User: The target is an IrrE N-terminal-like domain-containing protein.

Target sequence: MNTSSYKPRQITIGGQKYRIVYKKDLDDFGNLDVDKKIITIRENLNNKDRLDTLLHEAFHACLALSGLSYLIDDENKEEALVRAFDSLLLPVIKRELRKPYF

Starting antibody Fv, with its heavy (HC) and light (LC) chains each numbered sequentially: VH: QVQLVQSGAEVKKPGASVKVSCKASGYTFTDYFMHWVRQAPGQGLEWMGEIYPGTGTTNYNEKFNTRVTMTRDTSTSTVYMELSSLRSEDTAVYYCVLDGSESDYSYLRYWGQGTTVTVSS VL: DIQLTQSPSFLSASVGDRVTITCSASTSVDYLEWYQQKPGKAPKLLIYTVSNLQSGVPSRFSGSGSGTEFTLTISSLQPEDFATYYCHQESSNTATFGQGTKLEIK

Predicted complex (target, then binder):
Amino acid sequence: MNTSSYKPRQITIGGQKYRIVYKKDLDDFGNLDVDKKIITIRENLNNKDRLDTLLHEAFHACLALSGLSYLIDDENKEEALVRAFDSLLLPVIKRELRKPYF
Amino acid sequence: QVQLVQSGAEVKKPGASVKVSCKASGYTFTDYFMHWVRQAPGQGLEWMGEIYPGTGTTNYNEKFNTRVTMTRDTSTSTVYMELSSLRSEDTAVYYCVLDGSESDYSYLRYWGQGTTVTVSS
Amino acid sequence: DIQLTQSPSFLSASVGDRVTITCSASTSVDYLEWYQQKPGKAPKLLIYTVSNLQSGVPSRFSGSGSGTEFTLTISSLQPEDFATYYCHQESSNTATFGQGTKLEIK
């Protein structure tokens, strides 16, 4: 069990407030309600999986806010795109943020 | 049309607990966060925490984290705030406050009437 | 976690005056609200998301700012504006209020 965890209550995406809620019996690690701007995350995730899930749902929010979700208009294609960001771009971002650019 | 009606005033001794209720009407109870804010006499506003009735998710101000419990009953559209191990400095008016609508981005839009809790020996 | 410091804590002014109240955050915040509270009453939302006027609030109220510095301005003070004003923020971790600014008649 992770005895120290960070469980954010909200995040700002494209100037919009997204509230974060946690649910014990969630089948997936997380989901996004685009209309209500609520990100649901499974309650018992460790810090790494919680962050990865949050960023995964945040990418869906980006696609919704930009109108790209409407143009894709296919849940499976959108998920494939978001998983490409998860597997290819996100590791690059995490690695580079450890470096003293700032 | 939104109404938040709180339970009545309480007088408690130090070390006791208090449970304040807030019955909501006029909106979809499970769709919006409910906050608790208190105000000691002559003092400012203090955010205590929040609950999302749809999932029961809670977030507490660190100051109260070991003493506060927020719950809800979706069948009666009621939220509860329980504060334990009361001290004299917990004497305050306690408000339930509805988070604003998603289209408004309002934060603390609708306030209950307040519940006075007095902690005295 | 995030501290909101209002300035001034106490302000005396006359009807018709232009009044400015500031709110300084200890770190950058995404959203900031302003509330008005009269004695014996619950607070009333004036400004949400830094600069947006809540429905039913007179246009003499305005909000501005970004990052760590925010202001509430009343362009021409009216008798009903004598009250205590609070800023409020929420972040990924916490929600907090400023300590309040009491605005009194001179």

Model: All structures here, and whether a swap helps, harms or preserves binding, are computed rather than measured.

User: What does arginine in place of LC Ser91 do?

Model: It makes a far poorer predicted binder. The serine's backbone hydrogen-bonds to target Arg9, whereas the variant has no reliable pose. Added positive charge near that arginine may be unwelcome.

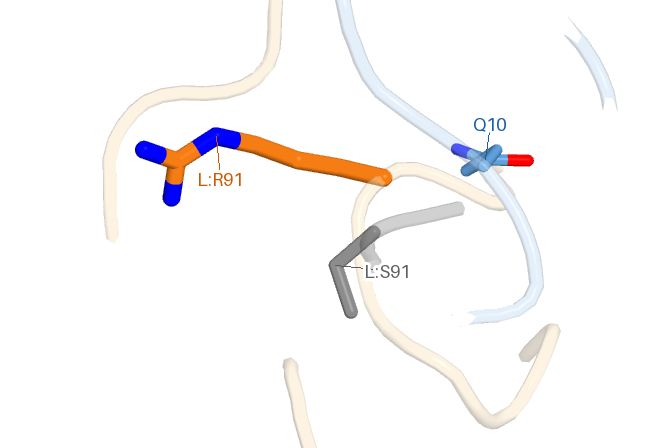
Arginine (orange) in place of LC Ser91 (gray), with target Gln10 (blue). These views use one predicted model apiece and draw its polar contacts as dashes; a bond that most other predictions lack is treated as absent in the text.

User: And tyrosine in place of HC Phe33?

Model: The modelled interaction gets much weaker. Phenylalanine rests against target Arg19 and Val21, and with tyrosine no convincing complex forms. Perhaps that spot cannot accommodate an extra hydroxyl.

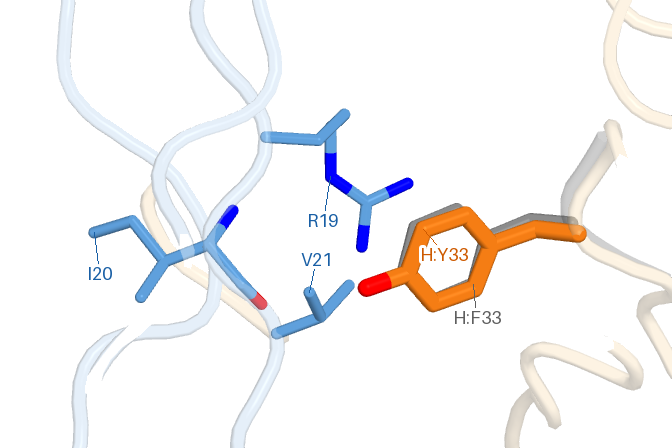
Tyrosine in place of HC Phe33, with target Arg19, Ile20 and Val21.

User: How about aspartate in place of HC Glu50, with glutamine in place of both HC Tyr105 and LC Glu90?

Model: This design is a much poorer predicted binder, with no dependable placement. In the starting design, both glutamates form salt bridges to target Arg9, HC Glu50 also to target Arg19, and LC Glu90 also to target Lys17, which the tyrosine only grazes. Shortening one acid and neutralizing the other plausibly disrupts this network, though no swap is isolated.

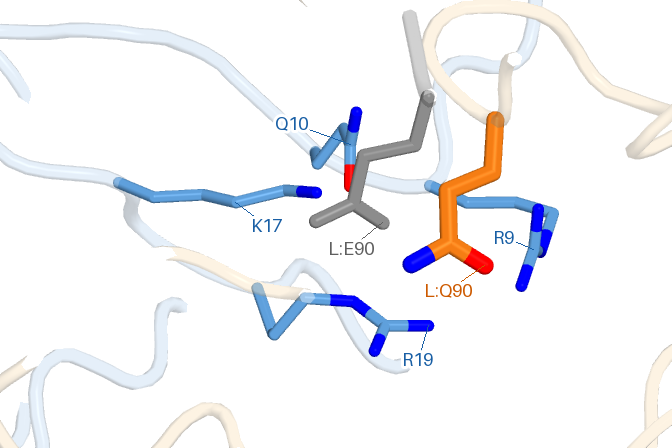
Glutamine in place of LC Glu90, with target Arg9, Gln10, Lys17 and Arg19.

User: Glutamate in place of HC Asp31?

Model: The modelled interaction is essentially unchanged. Either acid lies against target Lys36 and forms a salt bridge, so length seems to matter little here. HC Thr57 loses its packing with target Val21. The starting design remains the reference for comparison.

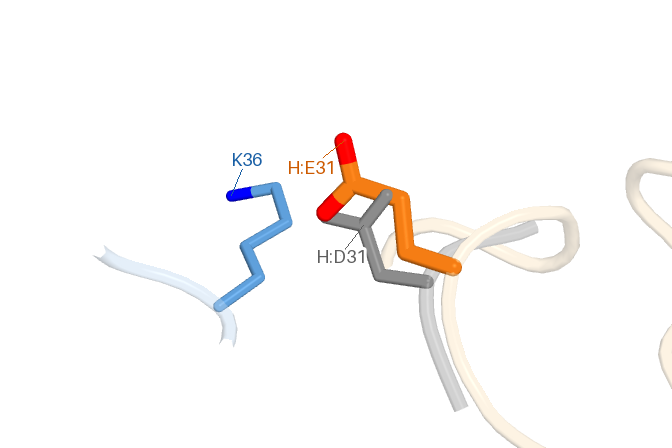
Glutamate in place of HC Asp31, beside target Lys36.

User: What about threonine in place of HC Ser101?

Model: That gives a far poorer predicted binder, whose position on the target is uncertain. The serine has no consistent target contact, so the contacts don't explain the loss.

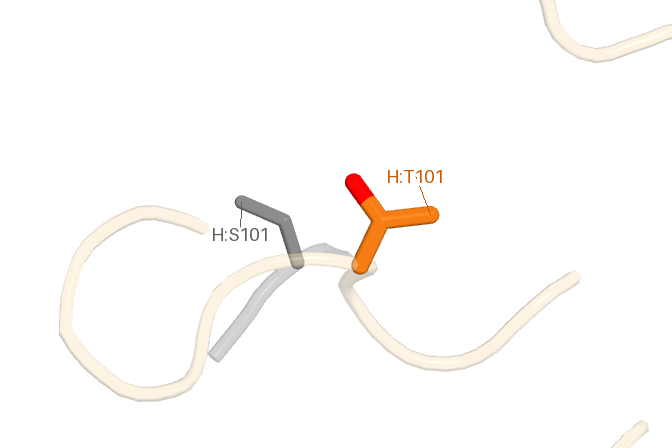
Threonine in place of HC Ser101, with no target residue near enough to draw.

User: Glutamate in place of HC Asn59?

Model: The modelled interaction becomes far weaker. Asparagine just brushes target Arg9 and Arg19, and glutamate yields no trustworthy pose. Nearby arginines evidently don't guarantee that another acid helps.

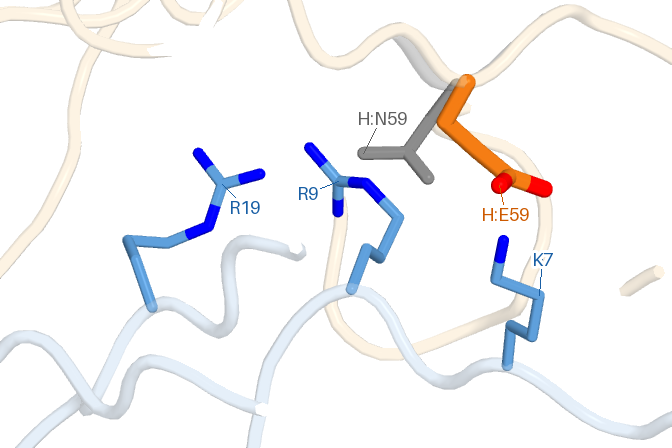
Glutamate in place of HC Asn59, with target Lys7, Arg9 and Arg19.

User: Suppose a design has phenylalanine in place of HC Tyr107, asparagine in place of LC Asp30 and glycine in place of LC Ala95.

Model: It is a much poorer predicted binder and cannot be placed reliably. Of the old residues, only the aspartate steadily contacts the target, packing against its Thr12 and hydrogen-bonding to it. Disturbing that may matter, but any of these swaps could be responsible.

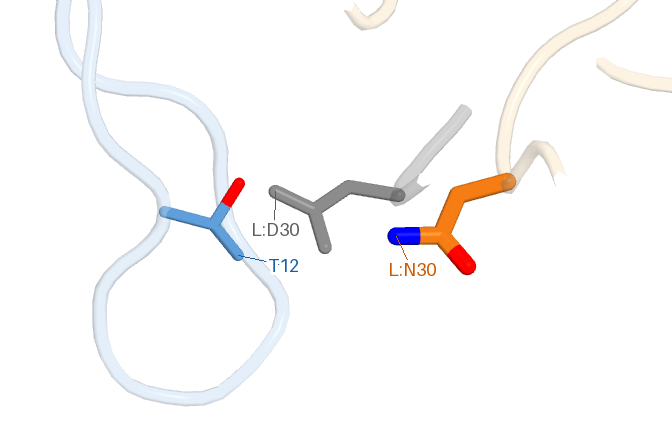
Asparagine in place of LC Asp30, beside target Thr12.

User: Leucine in place of HC Thr57?

Model: The modelled interaction gets stronger, and this becomes the reference. Threonine packs against target Val21 and hydrogen-bonds to target Tyr22's backbone, while leucine lies against target Val21 and Lys23. The pose shifts, bringing HC Trp47, Glu50 and Asn59 against target Arg9. Meanwhile HC Tyr52 leaves target Val21, LC Tyr31 loses its hydrogen bond to target Gly15, and LC Glu90 its salt bridge to target Lys17. The gain may owe as much to this repositioning as to leucine's nonpolar contacts.

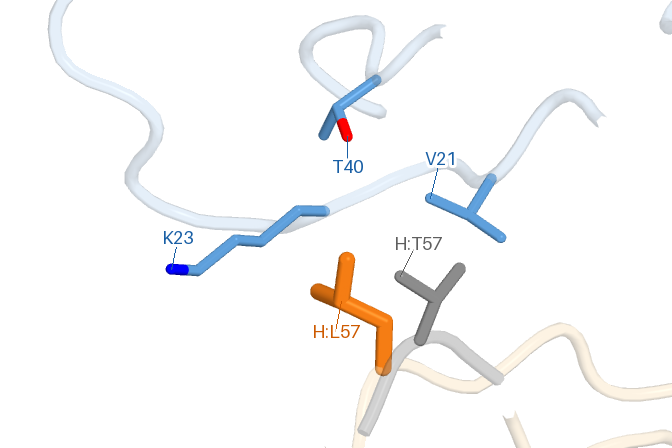
Leucine in place of HC Thr57, with target Val21, Lys23 and Thr40.

User: What happens with tyrosine in place of each of HC Glu50, HC Leu57 and LC Ser91?

Model: A far poorer predicted binder results, without a clear pose. In the reference, the glutamate pairs with target Arg9 and Arg19, the leucine covers target Val21 and Lys23, and the serine skims target Gln10. Lost charge and added bulk are both plausible causes.

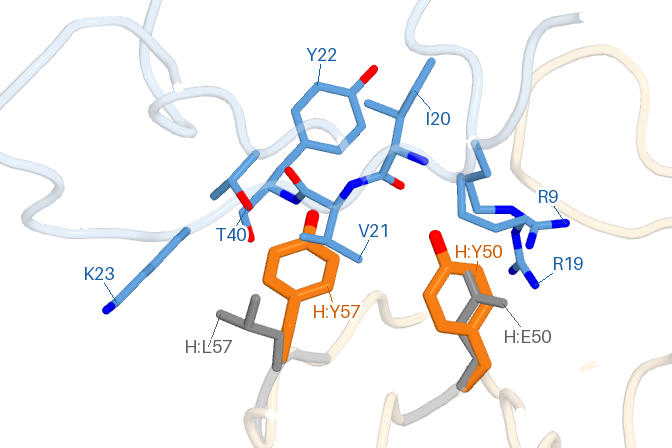
Tyrosines in place of HC Leu57 and Glu50, with target Arg9, Arg19, Val21 and Lys23.

User: Glycine in place of HC Asp104?

Model: The modelled interaction gets weaker. The aspartate's backbone hydrogen-bonds to target Thr12, but glycine merely grazes target Lys17. New backbone hydrogen bonds from LC Ser91 to target Tyr6 and LC Asn93 to target Lys7 don't compensate. Glycine may leave the loop too flexible.

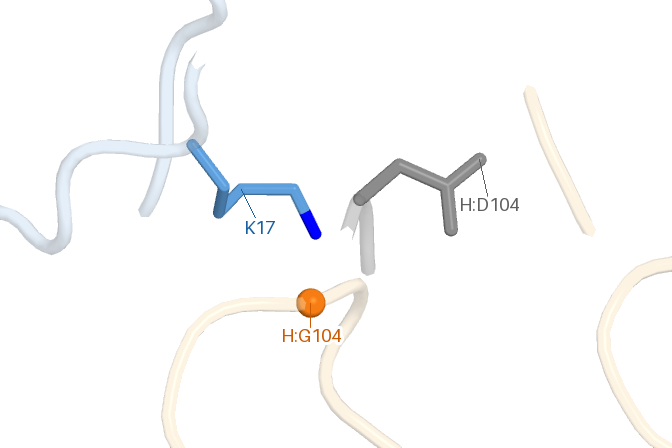
Glycine in place of HC Asp104, with target Lys17.

User: And alanine in place of HC Phe33, tyrosine in place of HC Asp99 and asparagine in place of HC Ser106?

Model: Together they make the modelled interaction much weaker, and no credible complex emerges. All the old residues meet target Arg19, the aspartate through a salt bridge and the others by packing. Dismantling that arginine's surroundings probably hurts, though the swaps' effects can't be separated.

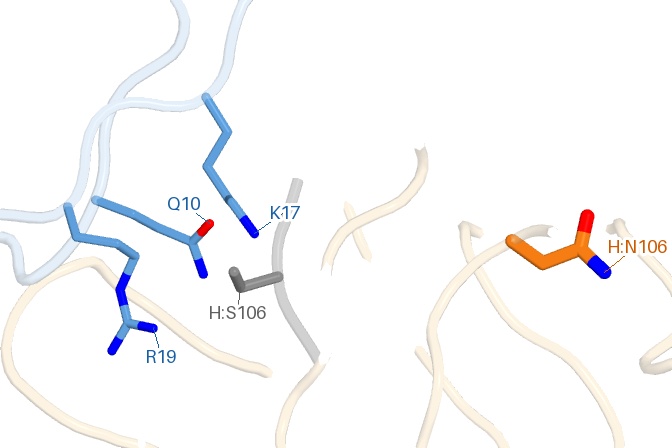
Asparagine in place of HC Ser106, with target Gln10, Lys17 and Arg19.

User: What of glutamate in place of HC Phe33, tryptophan in place of HC Asn59 and leucine in place of HC Ser103?

Model: This is a far poorer predicted binder, with an unresolved pose. It gives up the ring against target Arg19 and Val21, and the asparagine that hydrogen-bonds to the target backbone at Ile20 and Tyr22. The serine's backbone bond to target Lys17 may suffer too. No single swap can be blamed.

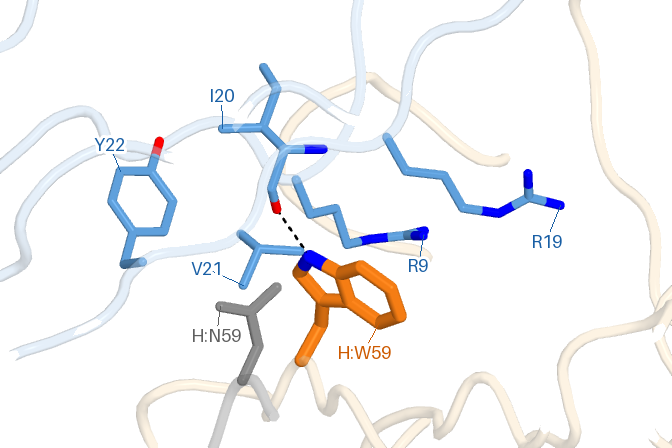
Tryptophan in place of HC Asn59, with target Arg9 and Arg19 through Tyr22.

User: Tyrosine in place of HC Ser106?

Model: The modelled interaction is much weaker. Serine sits against target Arg19 and bonds through its backbone to target Gln10, whereas tyrosine hardly reaches target Lys17. HC Glu50 also stops packing against target Arg9. The position seems to suit a small side chain.

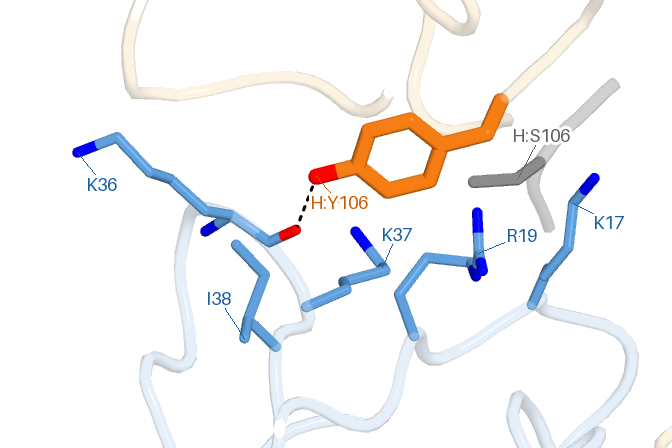
Tyrosine in place of HC Ser106, with target Lys17, Arg19 and Lys36 through Ile38.

User: Asparagine in place of HC Leu57?

Model: That design is a much poorer predicted binder. Leucine's contacts with target Val21 and Lys23 give way to an uncertain pose. A polar amide may be badly suited to lying against the valine.

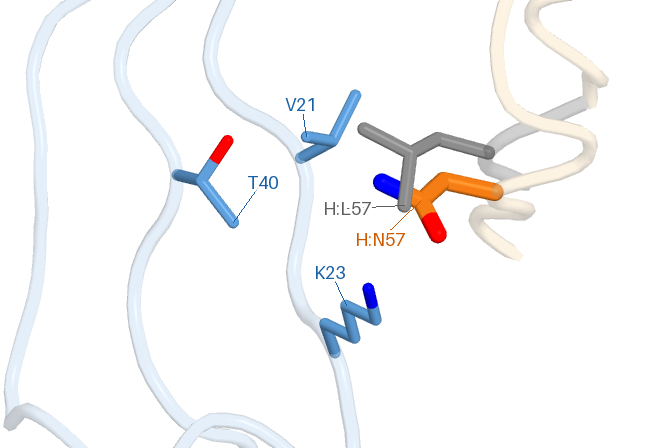
Asparagine in place of HC Leu57, with target Val21, Lys23 and Thr40.

User: How does isoleucine in place of HC Phe33 fare?

Model: The modelled interaction gets far weaker, with no reliable arrangement replacing the ring's contacts with target Arg19 and Val21. Being hydrophobic is apparently not enough. Taken with the tyrosine result, this suggests a preference for a flat, unsubstituted ring.

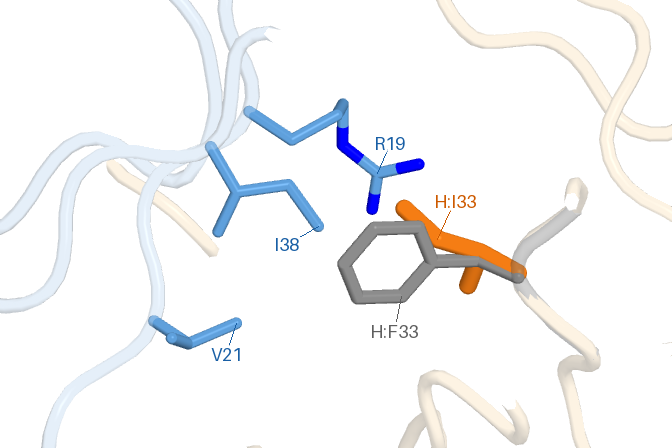
Isoleucine in place of HC Phe33, with target Arg19, Val21 and Ile38.

User: Phenylalanine in place of LC Asn93?

Model: It is a better predicted binder and becomes the reference, retaining HC Leu57. Asparagine hydrogen-bonds to target Lys7 and Arg9. Phenylalanine bonds to both through its backbone and adds packing against them and target Tyr22. That extra contact probably outweighs the loss of LC Glu90's backbone bond to target Gln10.

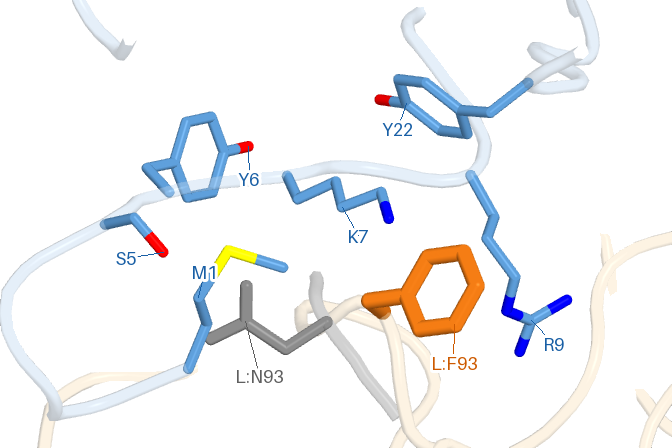
Phenylalanine in place of LC Asn93, with target Tyr6, Lys7, Arg9 and Tyr22.

User: What about valine in place of HC Thr55, glycine in place of HC Leu57 and serine in place of LC Thr94?

Model: The modelled interaction gets stronger, so these swaps are kept. Neither threonine has a steady target contact, but the valine's backbone hydrogen-bonds to target Lys23 and the serine's to target Arg9. Glycine only brushes target Val21 through Lys23, giving up leucine's packing.

The pose shifts, and HC Thr58 now hydrogen-bonds to target Tyr22's backbone. HC Asn59 trades its own bond there for packing against that tyrosine and leaves target Val21, while HC Glu50 loses its packing with target Arg9. Glycine may let the loop pair with the target strand, but the credit belongs to the combination.

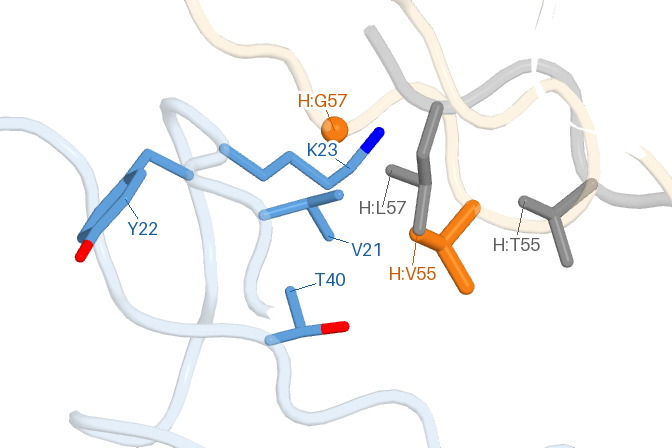
Glycine in place of HC Leu57 and valine in place of HC Thr55, with target Val21, Tyr22, Lys23 and Thr40.

User: Which design is best overall?

Model: The one with HC Val55 and Gly57 and LC Phe93 and Ser94. It is a far better predicted binder than the start, with a confidently modelled interface.

Its sequence: VH: QVQLVQSGAEVKKPGASVKVSCKASGYTFTDYFMHWVRQAPGQGLEWMGEIYPGVGGTNYNEKFNTRVTMTRDTSTSTVYMELSSLRSEDTAVYYCVLDGSESDYSYLRYWGQGTTVTVSS VL: DIQLTQSPSFLSASVGDRVTITCSASTSVDYLEWYQQKPGKAPKLLIYTVSNLQSGVPSRFSGSGSGTEFTLTISSLQPEDFATYYCHQESSFSATFGQGTKLEIK

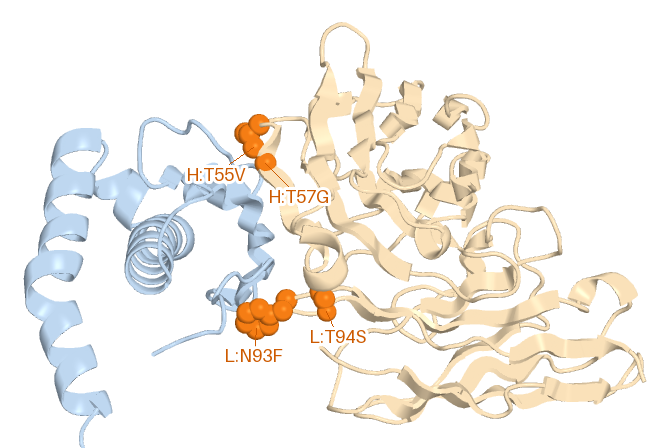
The whole final complex, with the target pale blue, the binder pale orange and side chains that differ from the start as orange spheres.

User: So what does this target want from a binder?

Model: The predictions favor well-placed acids facing its basic residues: HC Glu50 for target Arg9 and Arg19, HC Asp99 for target Arg19, LC Glu90 for target Arg9, and either acid at HC position 31 for target Lys36.

They also favor phenylalanine at HC position 33, against target Arg19, Val21 and Ile38, and at LC position 93, which ends up against target Tyr6, Lys7 and Pro8. Hydrogen bonds involving backbone atoms tie HC Val55, Thr58 and Asn59 to the target strand from Ile20 to Lys23, and LC Ser91, Ser92 and Ser94 to target Arg9. HC position 57 does well with leucine, or with glycine alongside its companion swaps, but poorly with asparagine.

The predictions argue against replacing HC Phe33, enlarging HC Ser101 or Ser106, putting glycine at HC position 104, or adding charge through arginine at LC position 91 or glutamate at HC position 59.